Stepwise changes to a nanobody against a HigA family antidote protein

The target is a HigA family addiction module antidote protein from Pseudomonadota.

Target sequence: MPMHDPPHPGQSLREDILPAINMSISALALHLGYSRGQLSTIINGHAGISAELAYRLELAGLGNARMWLAMQAAYDLWQAEHREHPPIKRLHVSQ

Starting nanobody, numbered sequentially along the chain: QLQLVESGGGLVQAGGSLRLSCTASGSAVGMGWFRQGPGKEREFVAYIFMNRGLIYYADSVKGRFTISRDNAKNTLYLQMNSLKSEDTAVYYCAAFDLGEPNGLVWGKGTRVTVSS

All structures and binding outcomes here are computed predictions, not laboratory measurements.

1. The first change to the binder is Y56E, and the modelled interface deteriorates sharply from the starting baseline. Binder Tyr56 lies against target Pro7, Pro9, Ser12 and Met71 and hydrogen-bonds to the backbone of His8. With glutamate, the binder cannot be placed reliably, probably because a charge suits this largely nonpolar patch poorly.

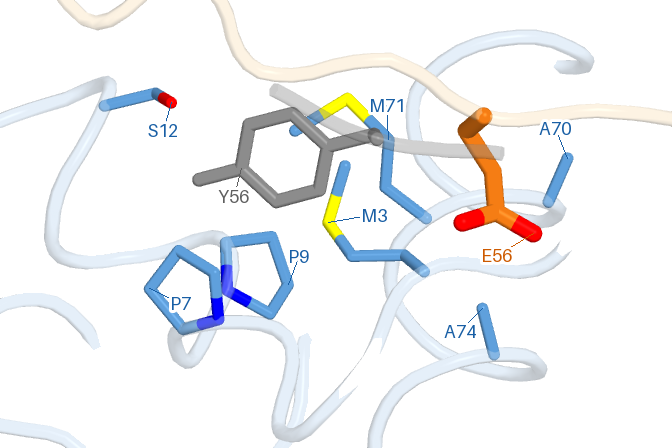
Y56E, with the old side chain gray, the new one orange, and target residues including Pro7, Pro9, Ser12 and Met71 blue. Throughout, dashed lines are the polar contacts of just the one model drawn; some don't hold up in repeat predictions, and the text doesn't count them.

2. Combining F49L with Y56L gives a large predicted loss. Binder Phe49 touches target Ser12, Asp16 and Met71, next to the patch that Tyr56 covers. Leucines keep these positions hydrophobic but lack flat rings, and no dependable complex emerges. This step cannot separate the two effects.

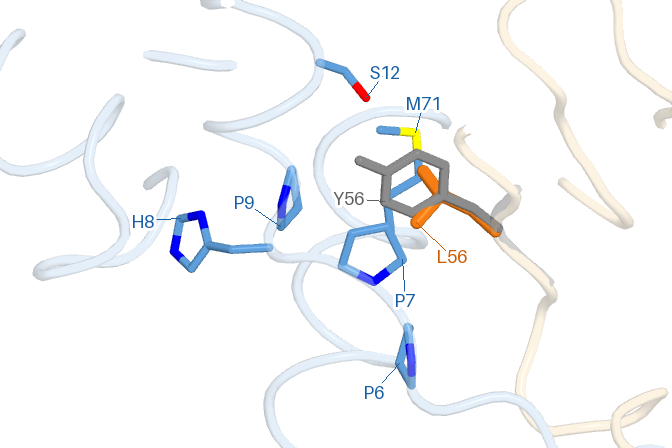
Y56L, with the variant laid onto the earlier design's pose, near target Pro7, His8, Pro9 and Met71.

3. With L54G, predicted binding is reduced. Binder Leu54 rests on target Pro7, Gln11 and Ser12, whereas glycine only grazes Pro7. The backbone hydrogen bond from binder Ile55 to target His4 also disappears. Lost packing and a more flexible backbone may both contribute.

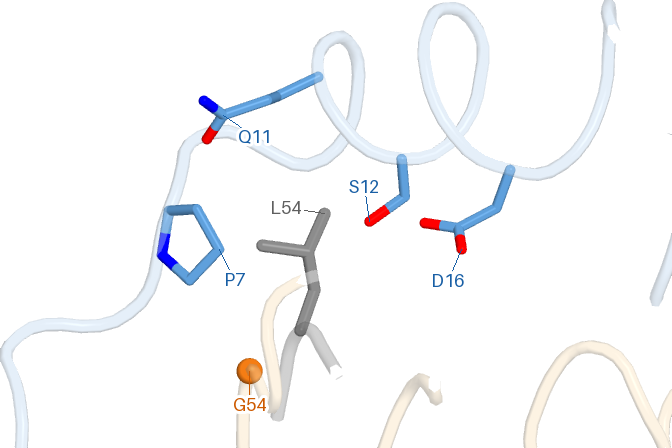
L54G beside target Pro7, Gln11, Ser12 and Asp16.

4. L104E improves the modelled interface and enters the baseline. Like the leucine, binder Glu104 sits against Gly63 and Asn64 in a target loop, but it adds a hydrogen bond to Asn64. A side chain able to pair with that amide seems the better match. Elsewhere, binder Val29 gains contact with target Ala20.

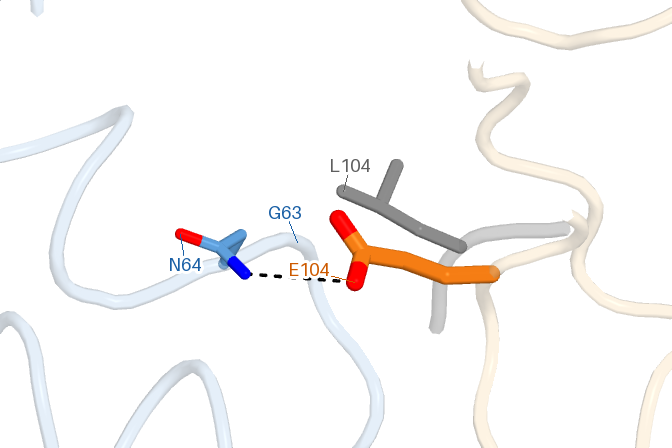
L104E beside target Gly63 and Asn64.

5. F49N underperforms the new baseline in silico by a wide margin. Without the binder's ring against target Ser12, Asp16 and Met71, the complex has no convincing arrangement. Asparagine is probably too small and polar to fill the same space.

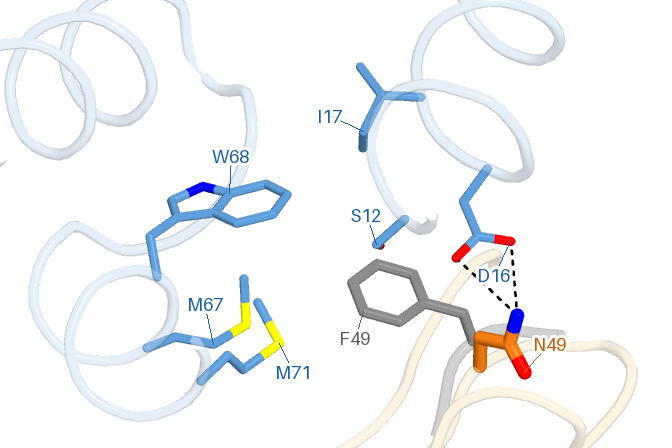
F49N among target Ser12, Asp16, Trp68 and Met71.

6. Y56L alone greatly reduces predicted binding. In the baseline, binder Tyr56 covers target Pro7, Pro9 and Met71 and hydrogen-bonds to Ser12 and the His8 backbone. Leucine leaves the binder's placement uncertain, which suggests that hydrophobicity is not enough here. This change could by itself account for the loss in step 2.

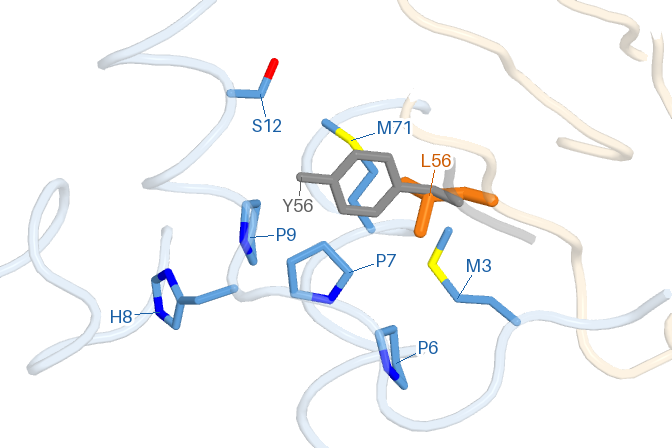
Y56L near target Pro7, His8, Pro9, Ser12 and Met71.

7. Y56R and G103N together bring a large predicted loss, and no reliable binding geometry is found. Arginine replaces the binder's ring on the target's proline patch, while asparagine adds bulk where binder Gly103 only brushes target Gly61. The earlier steps make position 56 the likelier cause, but G103N is never tested alone.

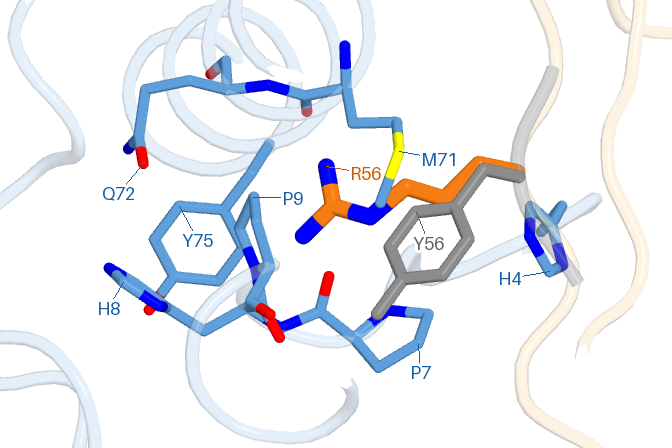
Y56R, with the variant overlaid on the earlier design's pose, shown with target Pro7, His8, Pro9 and Met71.

8. With M50R, the modelled interface deteriorates. Both the old and new side chains make only marginal contact with target Asp16, and the arginine forms no salt bridge with it. The contacts do not explain this loss.

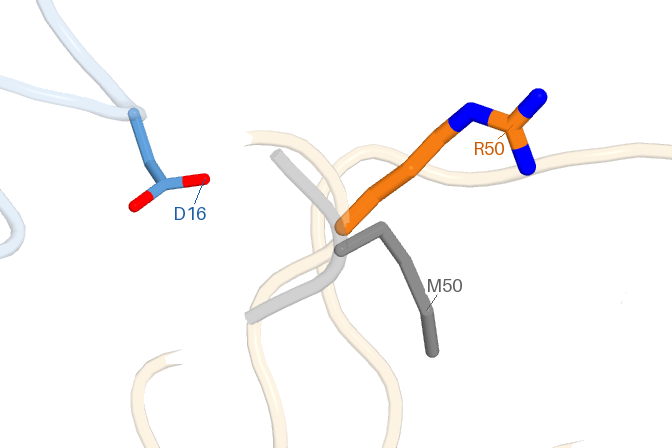
M50R near target Asp16.

9. F49Y causes a steep drop in predicted binding. The tyrosine still meets target Ser12, Asp16 and Met71, but binder Ile55 and Tyr57 lose their contacts with target His4. One reading is that the added hydroxyl is hard to accommodate and shifts the neighbouring part of the binder.

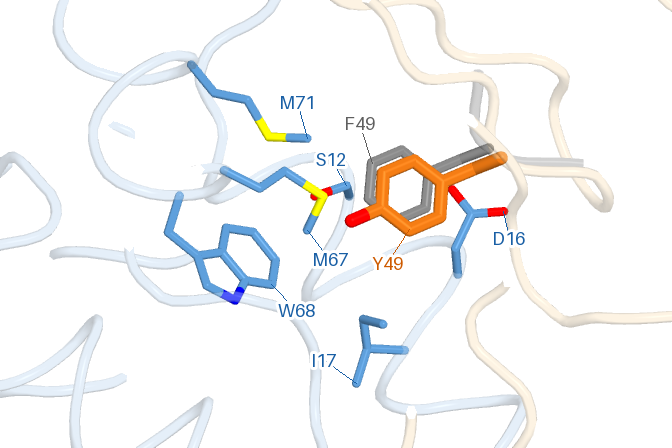
F49Y among target Ser12, Asp16, Trp68 and Met71.

10. The pair Y47H and F96R badly underperforms in silico. In the baseline, binder Tyr47 contacts target Met67, and binder Phe96 contacts target Ile17 and Leu62. The variant cannot be positioned with confidence. Both changes bring more polar groups to nonpolar partners, so either could be responsible.

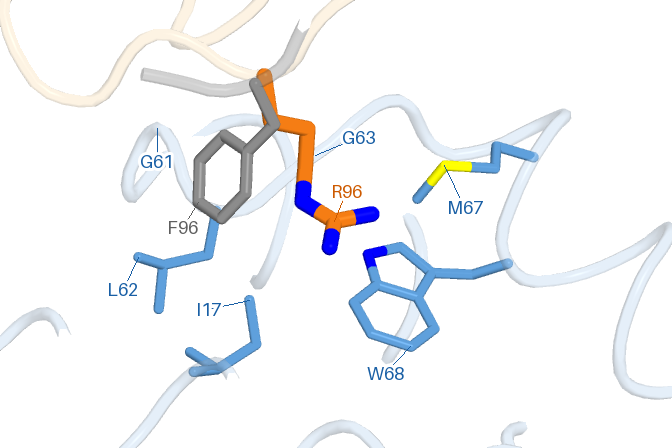
F96R near target Ile17, Leu62, Met67 and Trp68.

11. Y56R by itself produces a large predicted loss, again with no trustworthy complex, so the result of step 7 does not require G103N. Arginine is long and can donate hydrogen bonds, but it apparently cannot reproduce the fit of the binder's tyrosine against target Pro7, Pro9 and Met71.

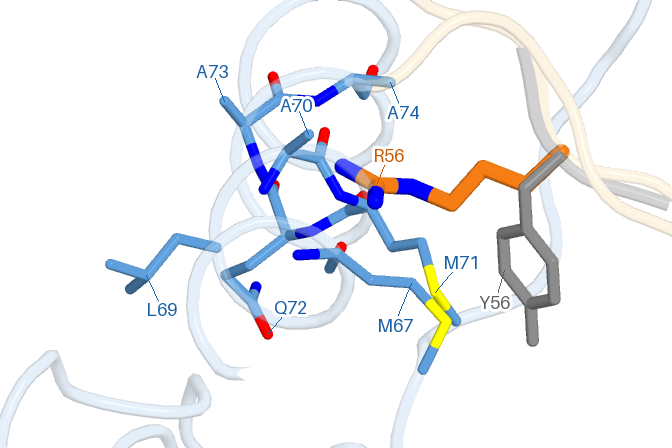
Y56R, with the variant superimposed on the earlier design's pose, shown with target Met67, Ala70, Met71 and Ala74.

12. F96I yields a predicted gain and joins L104E in the baseline. Binder Ile96 keeps the contact with target Leu62 and trades Ile17 for Gly63. Meanwhile, binder Phe49 reaches target Ile17 and Trp68, and the backbone of binder Arg52 hydrogen-bonds to target Asp16. The smaller, still hydrophobic side chain may let the surrounding surfaces settle closer together.

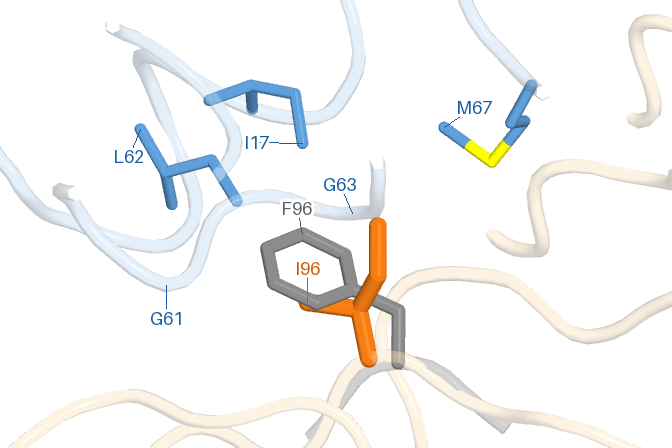
F96I near target Ile17, Leu62, Gly63 and Met67.

13. When N51R and R52S are made together, predicted binding is improved, and both are carried forward. Binder Arg51 preserves the asparagine's hydrogen bonds to target Glu15 and Asp16 and now leans on Pro19. Binder Ser52 gives up the salt bridge with target Glu15 but adds a side-chain hydrogen bond to Asp16. Binder Tyr56 also loses its bond to target Ser12. The new contacts seem to outweigh these losses, though neither change can be credited alone.

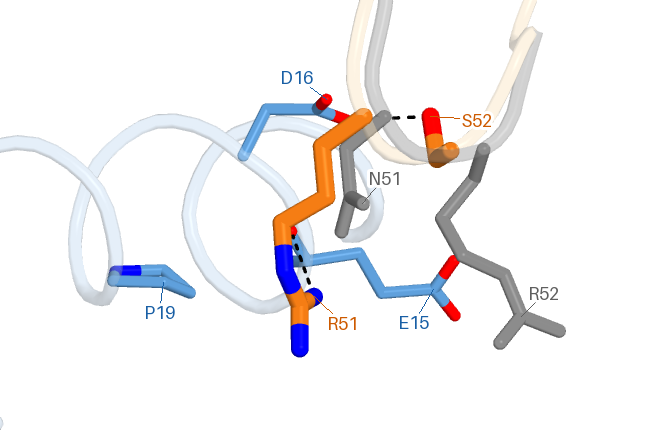
N51R and R52S beside target Glu15, Asp16 and Pro19.

14. With F49H and I55F, the modelled interface deteriorates severely. Binder His49 hydrogen-bonds to target Ser12 but lacks the phenylalanine's contacts with Trp68 and Met71. Binder Phe55 lies against target His4, whereas the isoleucine only skims Pro7. Lost nonpolar packing at position 49 is a plausible cause, although this step does not isolate it.

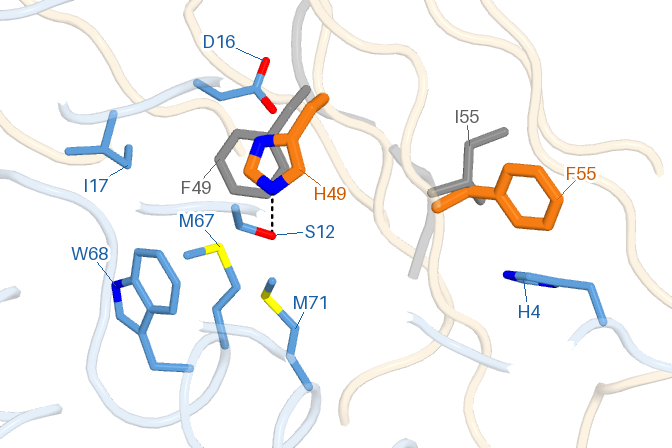
F49H and I55F with target His4, Ser12, Asp16, Trp68 and Met71.

15. V29Q underperforms the baseline in silico. Binder Val29 touches target Asp16 and Ala20, while glutamine retains only Ala20, and binder Ile96 loses contact with target Leu62. The compact valine may fit against this helix better than a longer, polar side chain.

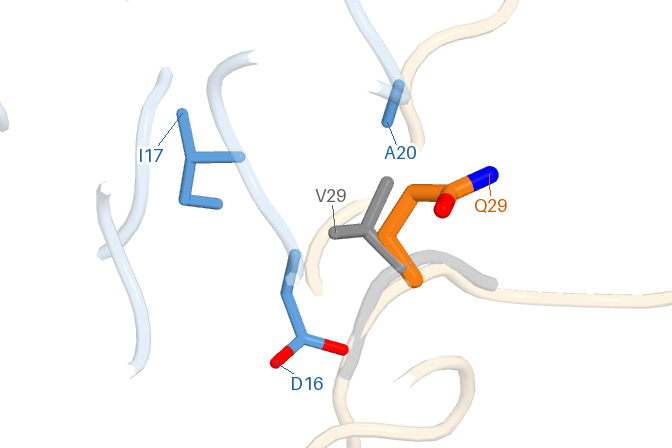
V29Q near target Asp16, Ile17 and Ala20.

16. Y56G leads to a large predicted loss. Binder Tyr56 spans target Pro7, His8, Pro9, Ser12 and Met71, but glycine scarcely reaches Met71 and loses the hydrogen bond to the His8 backbone. Removing the side chain presumably leaves this patch uncovered.

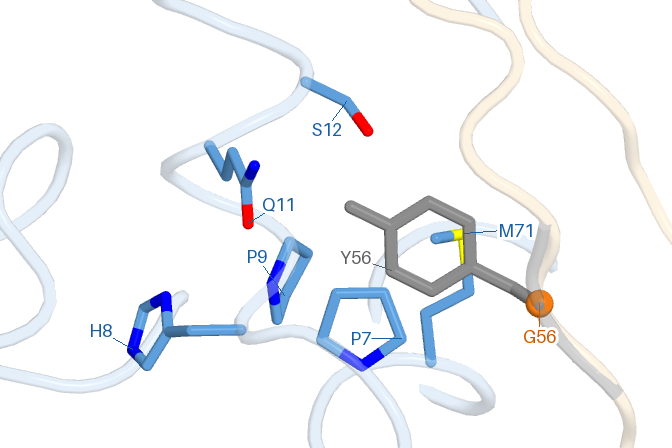
Y56G near target Pro7, His8, Pro9, Ser12 and Met71.

The best design is the baseline from step 13, carrying N51R, R52S, F96I and L104E. It far outperforms the starting nanobody in silico, and its interface is predicted with confidence.

Final sequence: QLQLVESGGGLVQAGGSLRLSCTASGSAVGMGWFRQGPGKEREFVAYIFMRSGLIYYADSVKGRFTISRDNAKNTLYLQMNSLKSEDTAVYYCAAIDLGEPNGEVWGKGTRVTVSS

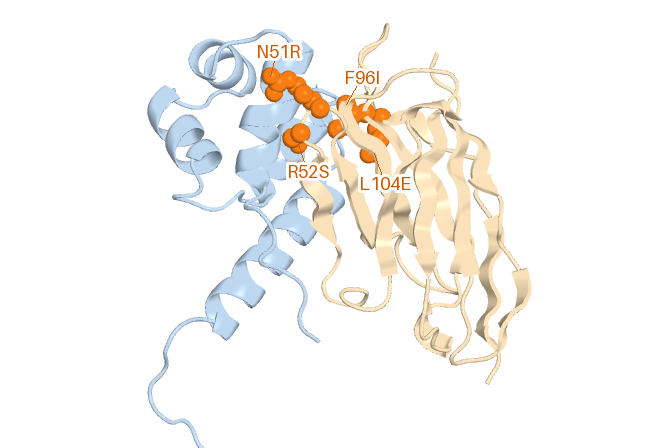
The final complex, with the target pale blue, the binder pale orange and the side chains that differ from the start as orange spheres.

Against this target, the predictions favor a binder built around two aromatic residues. Tyr56 covers target Pro7, Pro9 and Met71 and hydrogen-bonds to the His8 backbone, while binder Phe49 fits against target Ser12, Asp16, Trp68 and Met71. Around them, the preferred binder side chains are aliphatic: leucine at 54, valine at 29, and isoleucine over phenylalanine at 96. Binder Phe34, Phe44 and Tyr47 cover target Met67, and binder Glu41 forms a salt bridge with target Arg66, though none of these is varied alone.

Where the target offers polar groups, the predictions favor hydrogen-bonding partners: glutamate at binder position 104 for target Asn64, and the binder's Arg51 and Ser52 as a pair along target Glu15 and Asp16. They argue most strongly against replacing Tyr56 with a charged, aliphatic or minimal residue, and against making Phe49 more polar, even by a single hydroxyl. Arginine at 50 and the combination of histidine at 47 with arginine at 96 are also disfavored.